# Substitutions in a nanobody against a VOC domain protein

The target is a VOC domain-containing protein from Actinomycetota.

Target sequence: MTGRVVHFEVPFDDADRAKAFYQEAFGWKVEEFPGMDYTIVSSGPTSDQGPTESGYINGGMAPRDAERAFKAPVIVIDVESIDDALKKIGELGGKTAVEKQPVADMGFAAYFTDPEGNVMGLWETAKS

Starting nanobody, numbered sequentially along the chain: DVQLVESGGGLVHPGGSLRLSCAASGRTSSILASGWFRQAPGKDREFVAAINWGGGKTYYADSVQGRFTISRDNDKNSVYLQMNSLKPEDTAVYYCAAFAPLPGSSSYGFHIYWGRGTQVTVSS

All structures and binding outcomes here are computed predictions, and none comes from an experiment.

## Round 1

Binder Ser107 grazes target Trp123 and Thr125, while Tyr108 rests against target His7, Val76 and Trp123 and hydrogen-bonds to Glu9. With Ser107→His and Tyr108→Leu, does the binder hold on as well as before?

Result: No, its predicted hold is weaker. His107 meets target Pro51. Leu108 makes backbone hydrogen bonds to target Val6 and His7 but loses Val76 and Glu9, suggesting that leucine fills this site less well.

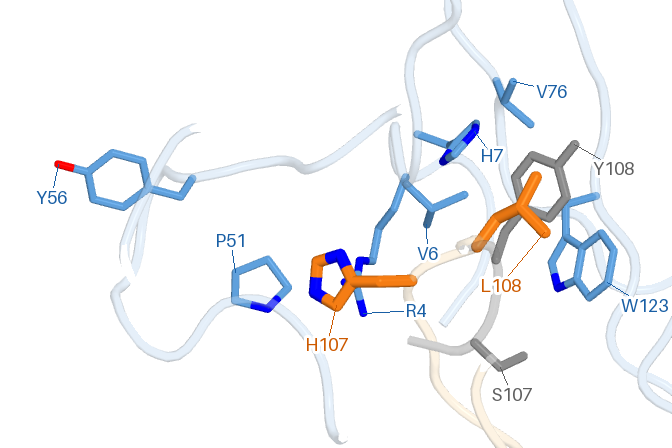
Tyr108→Leu and Ser107→His near target His7, Pro51 and Trp123, with old side chains gray, new ones orange and target residues blue. Each close-up shows one of several predicted models, with close polar atoms joined by dashes; the text goes by what most predictions agree on, which may be fewer bonds.

## Round 2

Binder Tyr108 lies against target His7, Val76 and Trp123, and Ile112 against target Phe33 and Ile40. Does a variant with Tyr108→Ile and Ile112→Val at least match the incumbent, the best design so far?

Result: No, it is predicted to fall far short. No reliable pose emerges, so lost hydrophobic bulk is only a possible explanation.

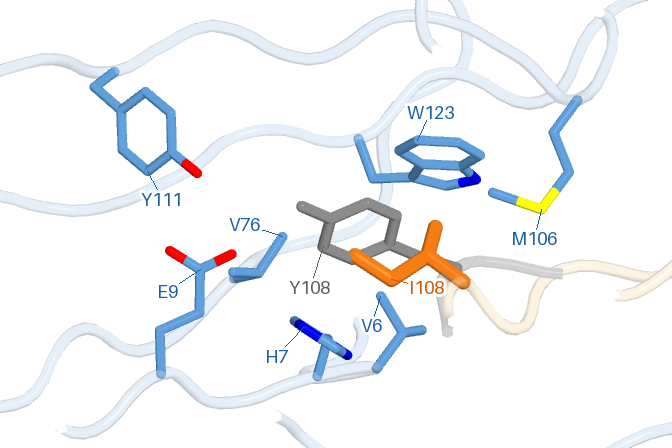
The Tyr108→Ile site, with target His7, Val76 and Trp123.

## Round 3

Binder Leu32 touches target Met36 and Ala104, and Asn52 skims target Gly35 and Met36. Do Leu32→Tyr and Asn52→Ser help, hurt or make no difference?

Result: They hurt predicted binding. Tyr32 keeps both partners and adds a hydrogen bond to target Ala104's backbone, but Ser52 makes no lasting contact. Packing lost elsewhere, at target Val103 and Met106, may outweigh the gains.

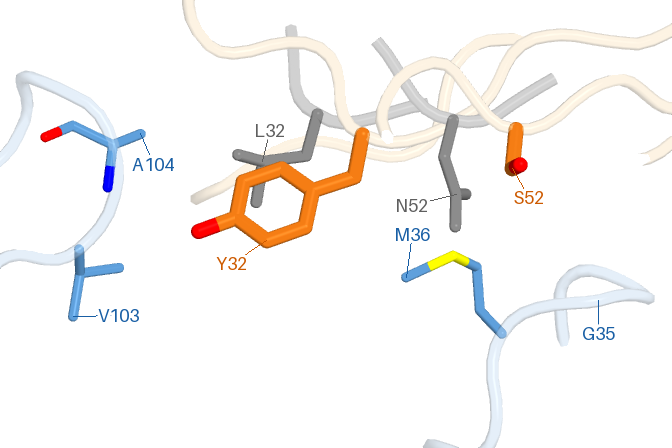
Leu32→Tyr and Asn52→Ser beside target Gly35, Met36 and Ala104.

## Round 4

Binder Phe99 nestles among target Phe33, Met36, Tyr38 and Ile40, and Leu102 lies on target Gln49 and Gly50. How would binding shift with Phe99→Met and Leu102→Thr?

Result: It is expected to weaken. Met99 misses target Tyr38, and Thr102 hardly reaches the target. Both probably cover less surface than the residues they replace.

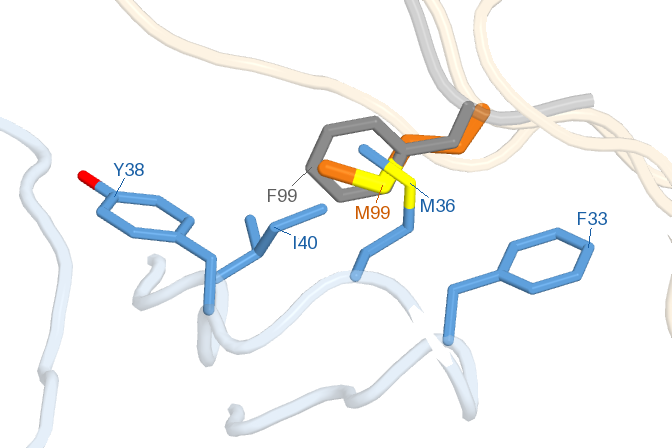
Phe99→Met among target Phe33, Met36, Tyr38 and Ile40.

## Round 5

Binder Ser106 brushes target Gln49, while Tyr113 leans on target Asp48 and hydrogen-bonds to its backbone. Do Ser106→Thr and Tyr113→Ala raise affinity?

Result: No, predicted affinity is about unchanged, and the incumbent stays. Thr106 grazes target Arg4, and Ala113 has no steady partner, which suggests Tyr113 is dispensable here.

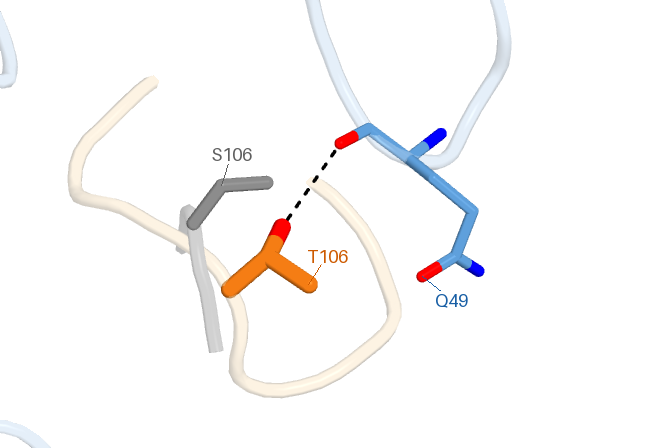
Ser106→Thr near target Gln49.

## Round 6

In the binder's CDR3 loop, Leu102 contacts target Gln49 and Gly50, and His111 contacts target Asp48. Is the binder improved by Leu102→Tyr and His111→Tyr?

Result: It appears so: predicted binding improves, and both substitutions carry forward. Tyr102 keeps the same partners, while Tyr111 adds target Ser47. The broad rings may cover this target loop better, though neither can be credited alone.

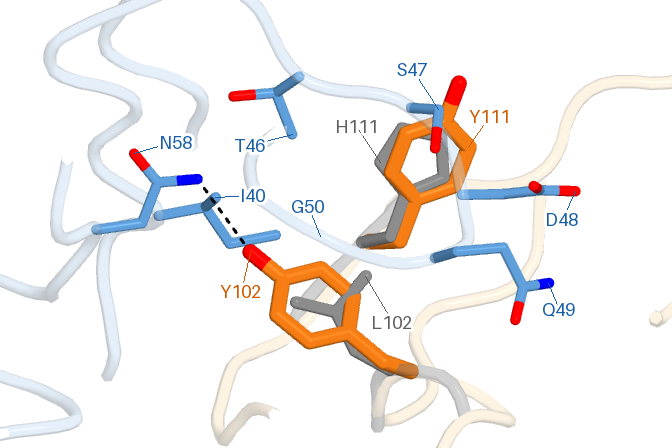
Leu102→Tyr and His111→Tyr along target Ser47, Asp48, Gln49 and Gly50.

## Round 7

Binder Phe99 sits among target Phe33, Met36, Tyr38 and Ile40, and Pro103 now only skims target Asp48, Gln49 and Met106. Does the binder hold on as well with Phe99→Tyr and Pro103→Ala?

Result: Yes, and it is predicted to do better, so both join the incumbent. Tyr99 hydrogen-bonds to target Tyr38's backbone, and Ala103 bonds backbone to backbone with target Asp48. Either could help: tyrosine adds a hydroxyl, and alanine has the backbone NH that proline lacks.

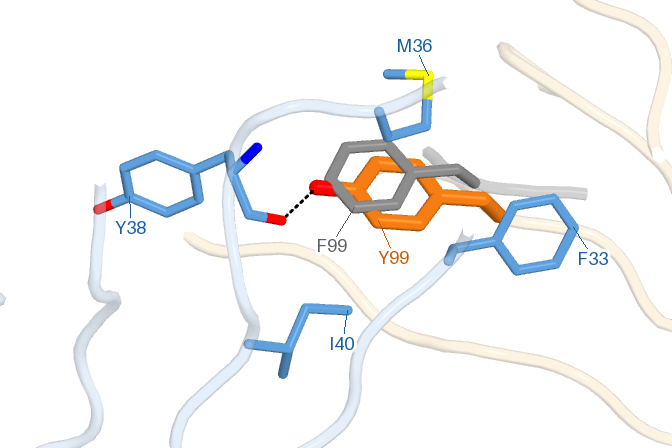
Phe99→Tyr among target Phe33, Met36, Tyr38 and Ile40.

## Round 8

Binder Tyr99 hydrogen-bonds to target Tyr38's backbone, while Tyr102 covers target Asp48 to Gly50 and bonds to Asn58. Do Tyr99→Trp and Tyr102→Glu clear the bar set by the incumbent?

Result: No, predicted binding falls short. Trp99 retains the hydrophobic contacts, but both hydrogen bonds disappear. Glu102 scarcely meets the loop, perhaps repelled by target Asp48.

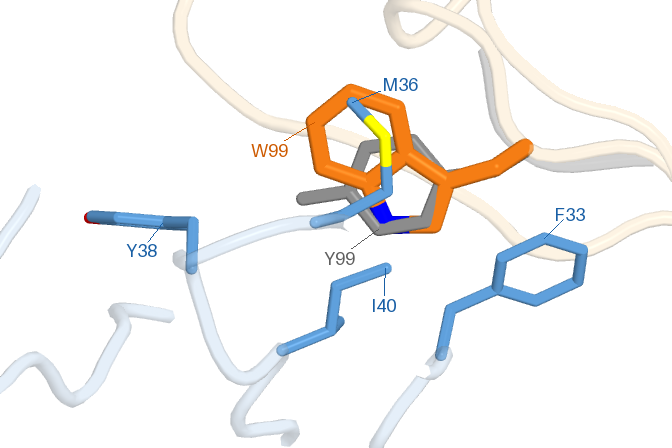
Tyr99→Trp with target Phe33, Met36, Tyr38 and Ile40.

## Round 9

Binder Pro101 touches target Met106, and Tyr111 spans target Thr46 to Asp48. Are Pro101→Arg and Tyr111→Met helpful, harmful or neutral?

Result: Very harmful to modelled binding. Arg101 touches target Val103 and Met106, but Met111 loses target Thr46, and binder Tyr102 and Ala103 lose their hydrogen bonds. Removing a rigid proline and a broad ring may unsettle CDR3.

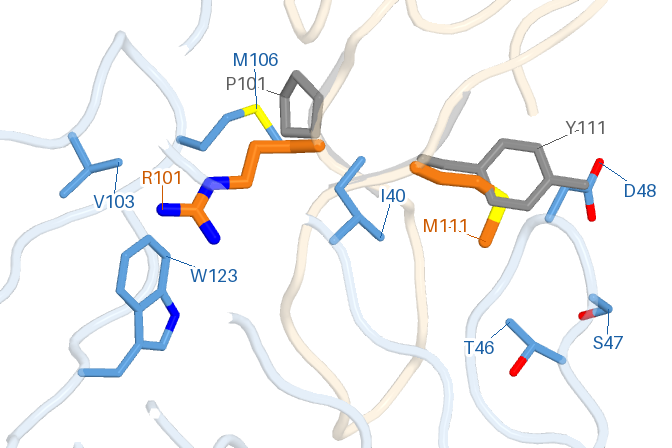
Tyr111→Met and Pro101→Arg near target Thr46, Asp48 and Met106.

## Round 10

Binder Leu32 meets target Met36 and Ala104, and Phe110 meets target Tyr38, Ile40 and Val103. What would Leu32→Phe and Phe110→Leu do to binding?

Result: It is predicted to weaken sharply. The pose shifts, placing Phe32 on target Ala62 and Leu110 on target Phe33, Met36 and Tyr38, and hydrogen bonds elsewhere break. The new shapes probably fit the original arrangement poorly.

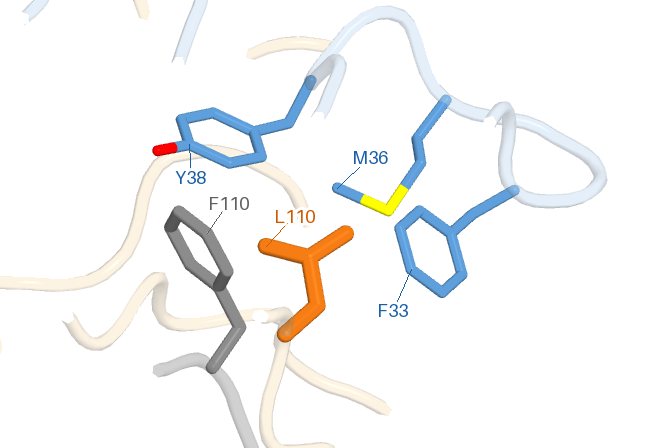
Phe110→Leu near target Phe33, Met36 and Tyr38, with the old binder laid onto the new pose.

## Round 11

Binder Gly55, in CDR2, has no steady target contact, while Phe110 lies against target Tyr38, Ile40 and Val103. Do Gly55→Ser and Phe110→Tyr bring a gain in affinity?

Result: Yes, computed affinity improves, and both are kept. Neither residue changes partners, so their own contacts do not explain it. Elsewhere, the binder's CDR1 gains contacts with target Asp105 and Met106, while CDR3 loses some backbone bonds.

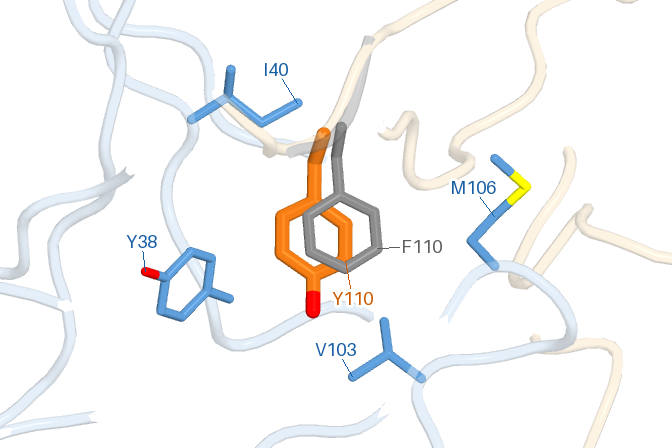
Phe110→Tyr beside target Tyr38, Ile40 and Val103.

## Round 12

Binder Ser30 touches target Met106, and Ile112 rests on target Glu31, Phe33 and Ile40. Do Ser30→Asn and Ile112→Met make a better binder?

Result: Apparently not, as predicted binding worsens. Both keep their partners, but binder Ala97 loses target Phe33 and binder Tyr110 loses target Val103. The longer, more flexible methionine may disturb neighboring packing.

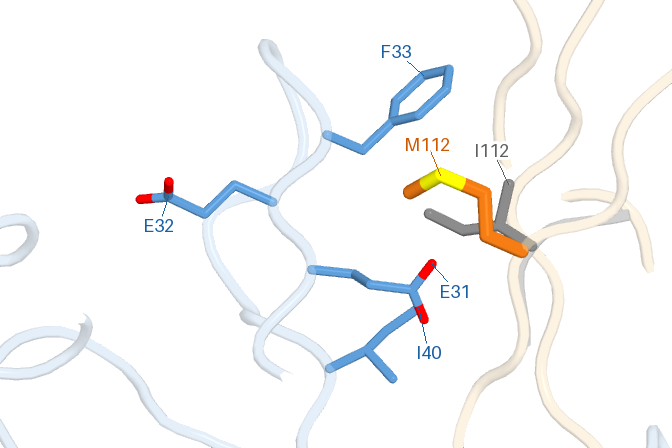
Ile112→Met against target Glu31, Phe33 and Ile40.

## Round 13

Binder Ser34 grazes target Phe33, and Tyr59 lies on target Gly35. Is the hold as good after Ser34→Pro and Tyr59→Asn?

Result: No, the modelled hold is weaker. Pro34 still only grazes target Phe33, and Asn59 touches target Pro34 instead of Gly35. Proline may strain the binder's backbone, or the lost ring may matter.

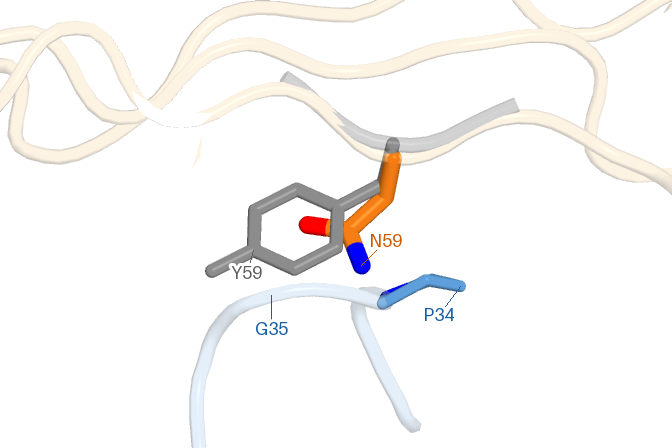
Tyr59→Asn beside target Pro34 and Gly35.

## Round 14

Binder Pro101 now contacts target Val103, Ala104 and Met106. Binder Tyr108 fits against target Val6, His7, Val76 and Trp123, with backbone bonds to the first two. Do Pro101→Arg and Tyr108→Gln measure up to the incumbent?

Result: No, they fall short in the prediction. Arg101 forms a salt bridge with target Asp105, but Gln108 loses the backbone bonds and target Val6 and Val76. The new charge pair seems too little compensation.

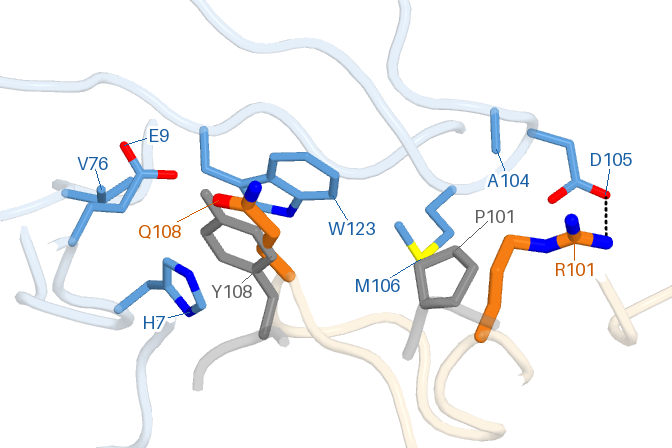
Tyr108→Gln and Pro101→Arg near target His7, Asp105 and Trp123.

## Round 15

Binder Gly104 skims target Gln49, and Ile112 contacts target Glu31, Phe33 and Ile40. Do Gly104→Gln and Ile112→Met help, hurt or change nothing?

Result: They hurt predicted binding badly. Gln104 settles on target Gln49 and Met112 keeps its partners, yet binder Ala97 and Ser107 lose target Phe33 and Pro51, as in round 12. That repetition points to methionine, and the larger drop may reflect a loop that needs glycine's flexibility.

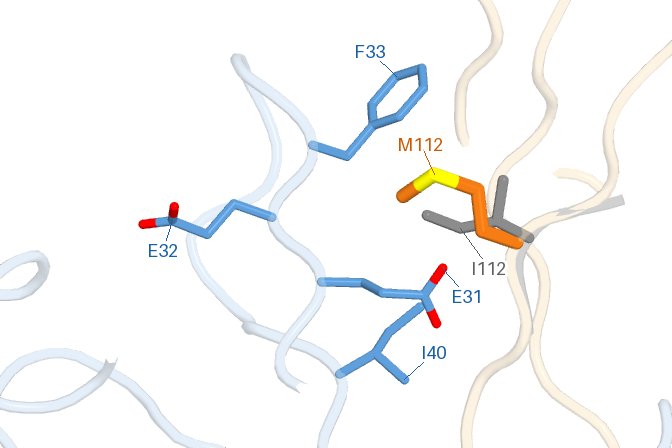
Ile112→Met with target Glu31, Phe33 and Ile40.

## Round 16

Binder Tyr108 contacts target Val6, His7, Val76 and Trp123, and Tyr110 contacts target Tyr38, Ile40 and Val103. How would binding respond to Tyr108→Phe and Tyr110→Phe?

Result: It is expected to stay about level, so the incumbent remains. Phe108 keeps the backbone bonds and its packing with target His7 and Trp123, and Phe110 keeps its partners. The rings probably matter more than the hydroxyls, which cautions against crediting round 11 to Tyr110 alone.

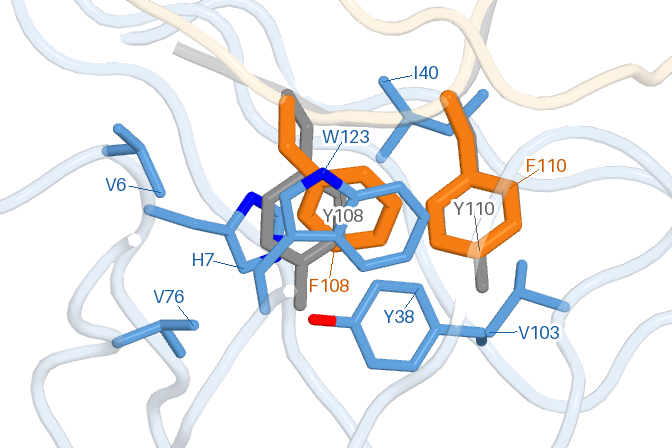
Tyr108→Phe and Tyr110→Phe near target His7, Tyr38, Ile40 and Trp123.

## What does this target want from a binder?

The best design comes from round 11 and is predicted to bind far better than the start. It carries Gly55→Ser, Phe99→Tyr, Leu102→Tyr, Pro103→Ala, Phe110→Tyr and His111→Tyr.

Final sequence: DVQLVESGGGLVHPGGSLRLSCAASGRTSSILASGWFRQAPGKDREFVAAINWGSGKTYYADSVQGRFTISRDNDKNSVYLQMNSLKPEDTAVYYCAAYAPYAGSSSYGYYIYWGRGTQVTVSS

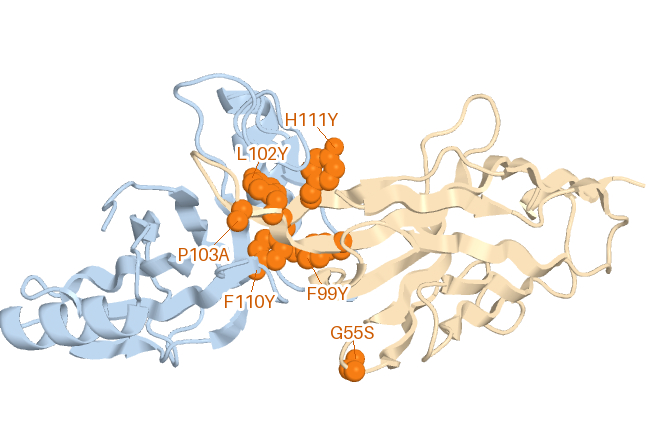
The final complex, with the target pale blue, the binder pale orange and side chains that differ from the start as orange spheres.

The predictions favor an interface carried by an aromatic-rich CDR3, although paired substitutions leave each position's role an inference. Binder Tyr99 suits the hydrophobic patch of target Phe33, Met36 and Ile40, where it also reaches Tyr38's backbone. Binder Tyr102 and Tyr111 cover the target loop from Thr46 to Gly50. Binder positions 108 and 110 accept tyrosine or phenylalanine, the first facing target His7 and Trp123, the second target Tyr38, Ile40 and Val103.

Around these rings, the predictions favor binder Leu32, Pro101, Ala103, Gly104 and Ile112. They disfavor designs with nonaromatic residues at those five aromatic positions, tryptophan at 99, rings at 32, arginine at 101 or methionine at 112. An added hydrogen bond or salt bridge does not ensure better predicted binding when packing is lost elsewhere.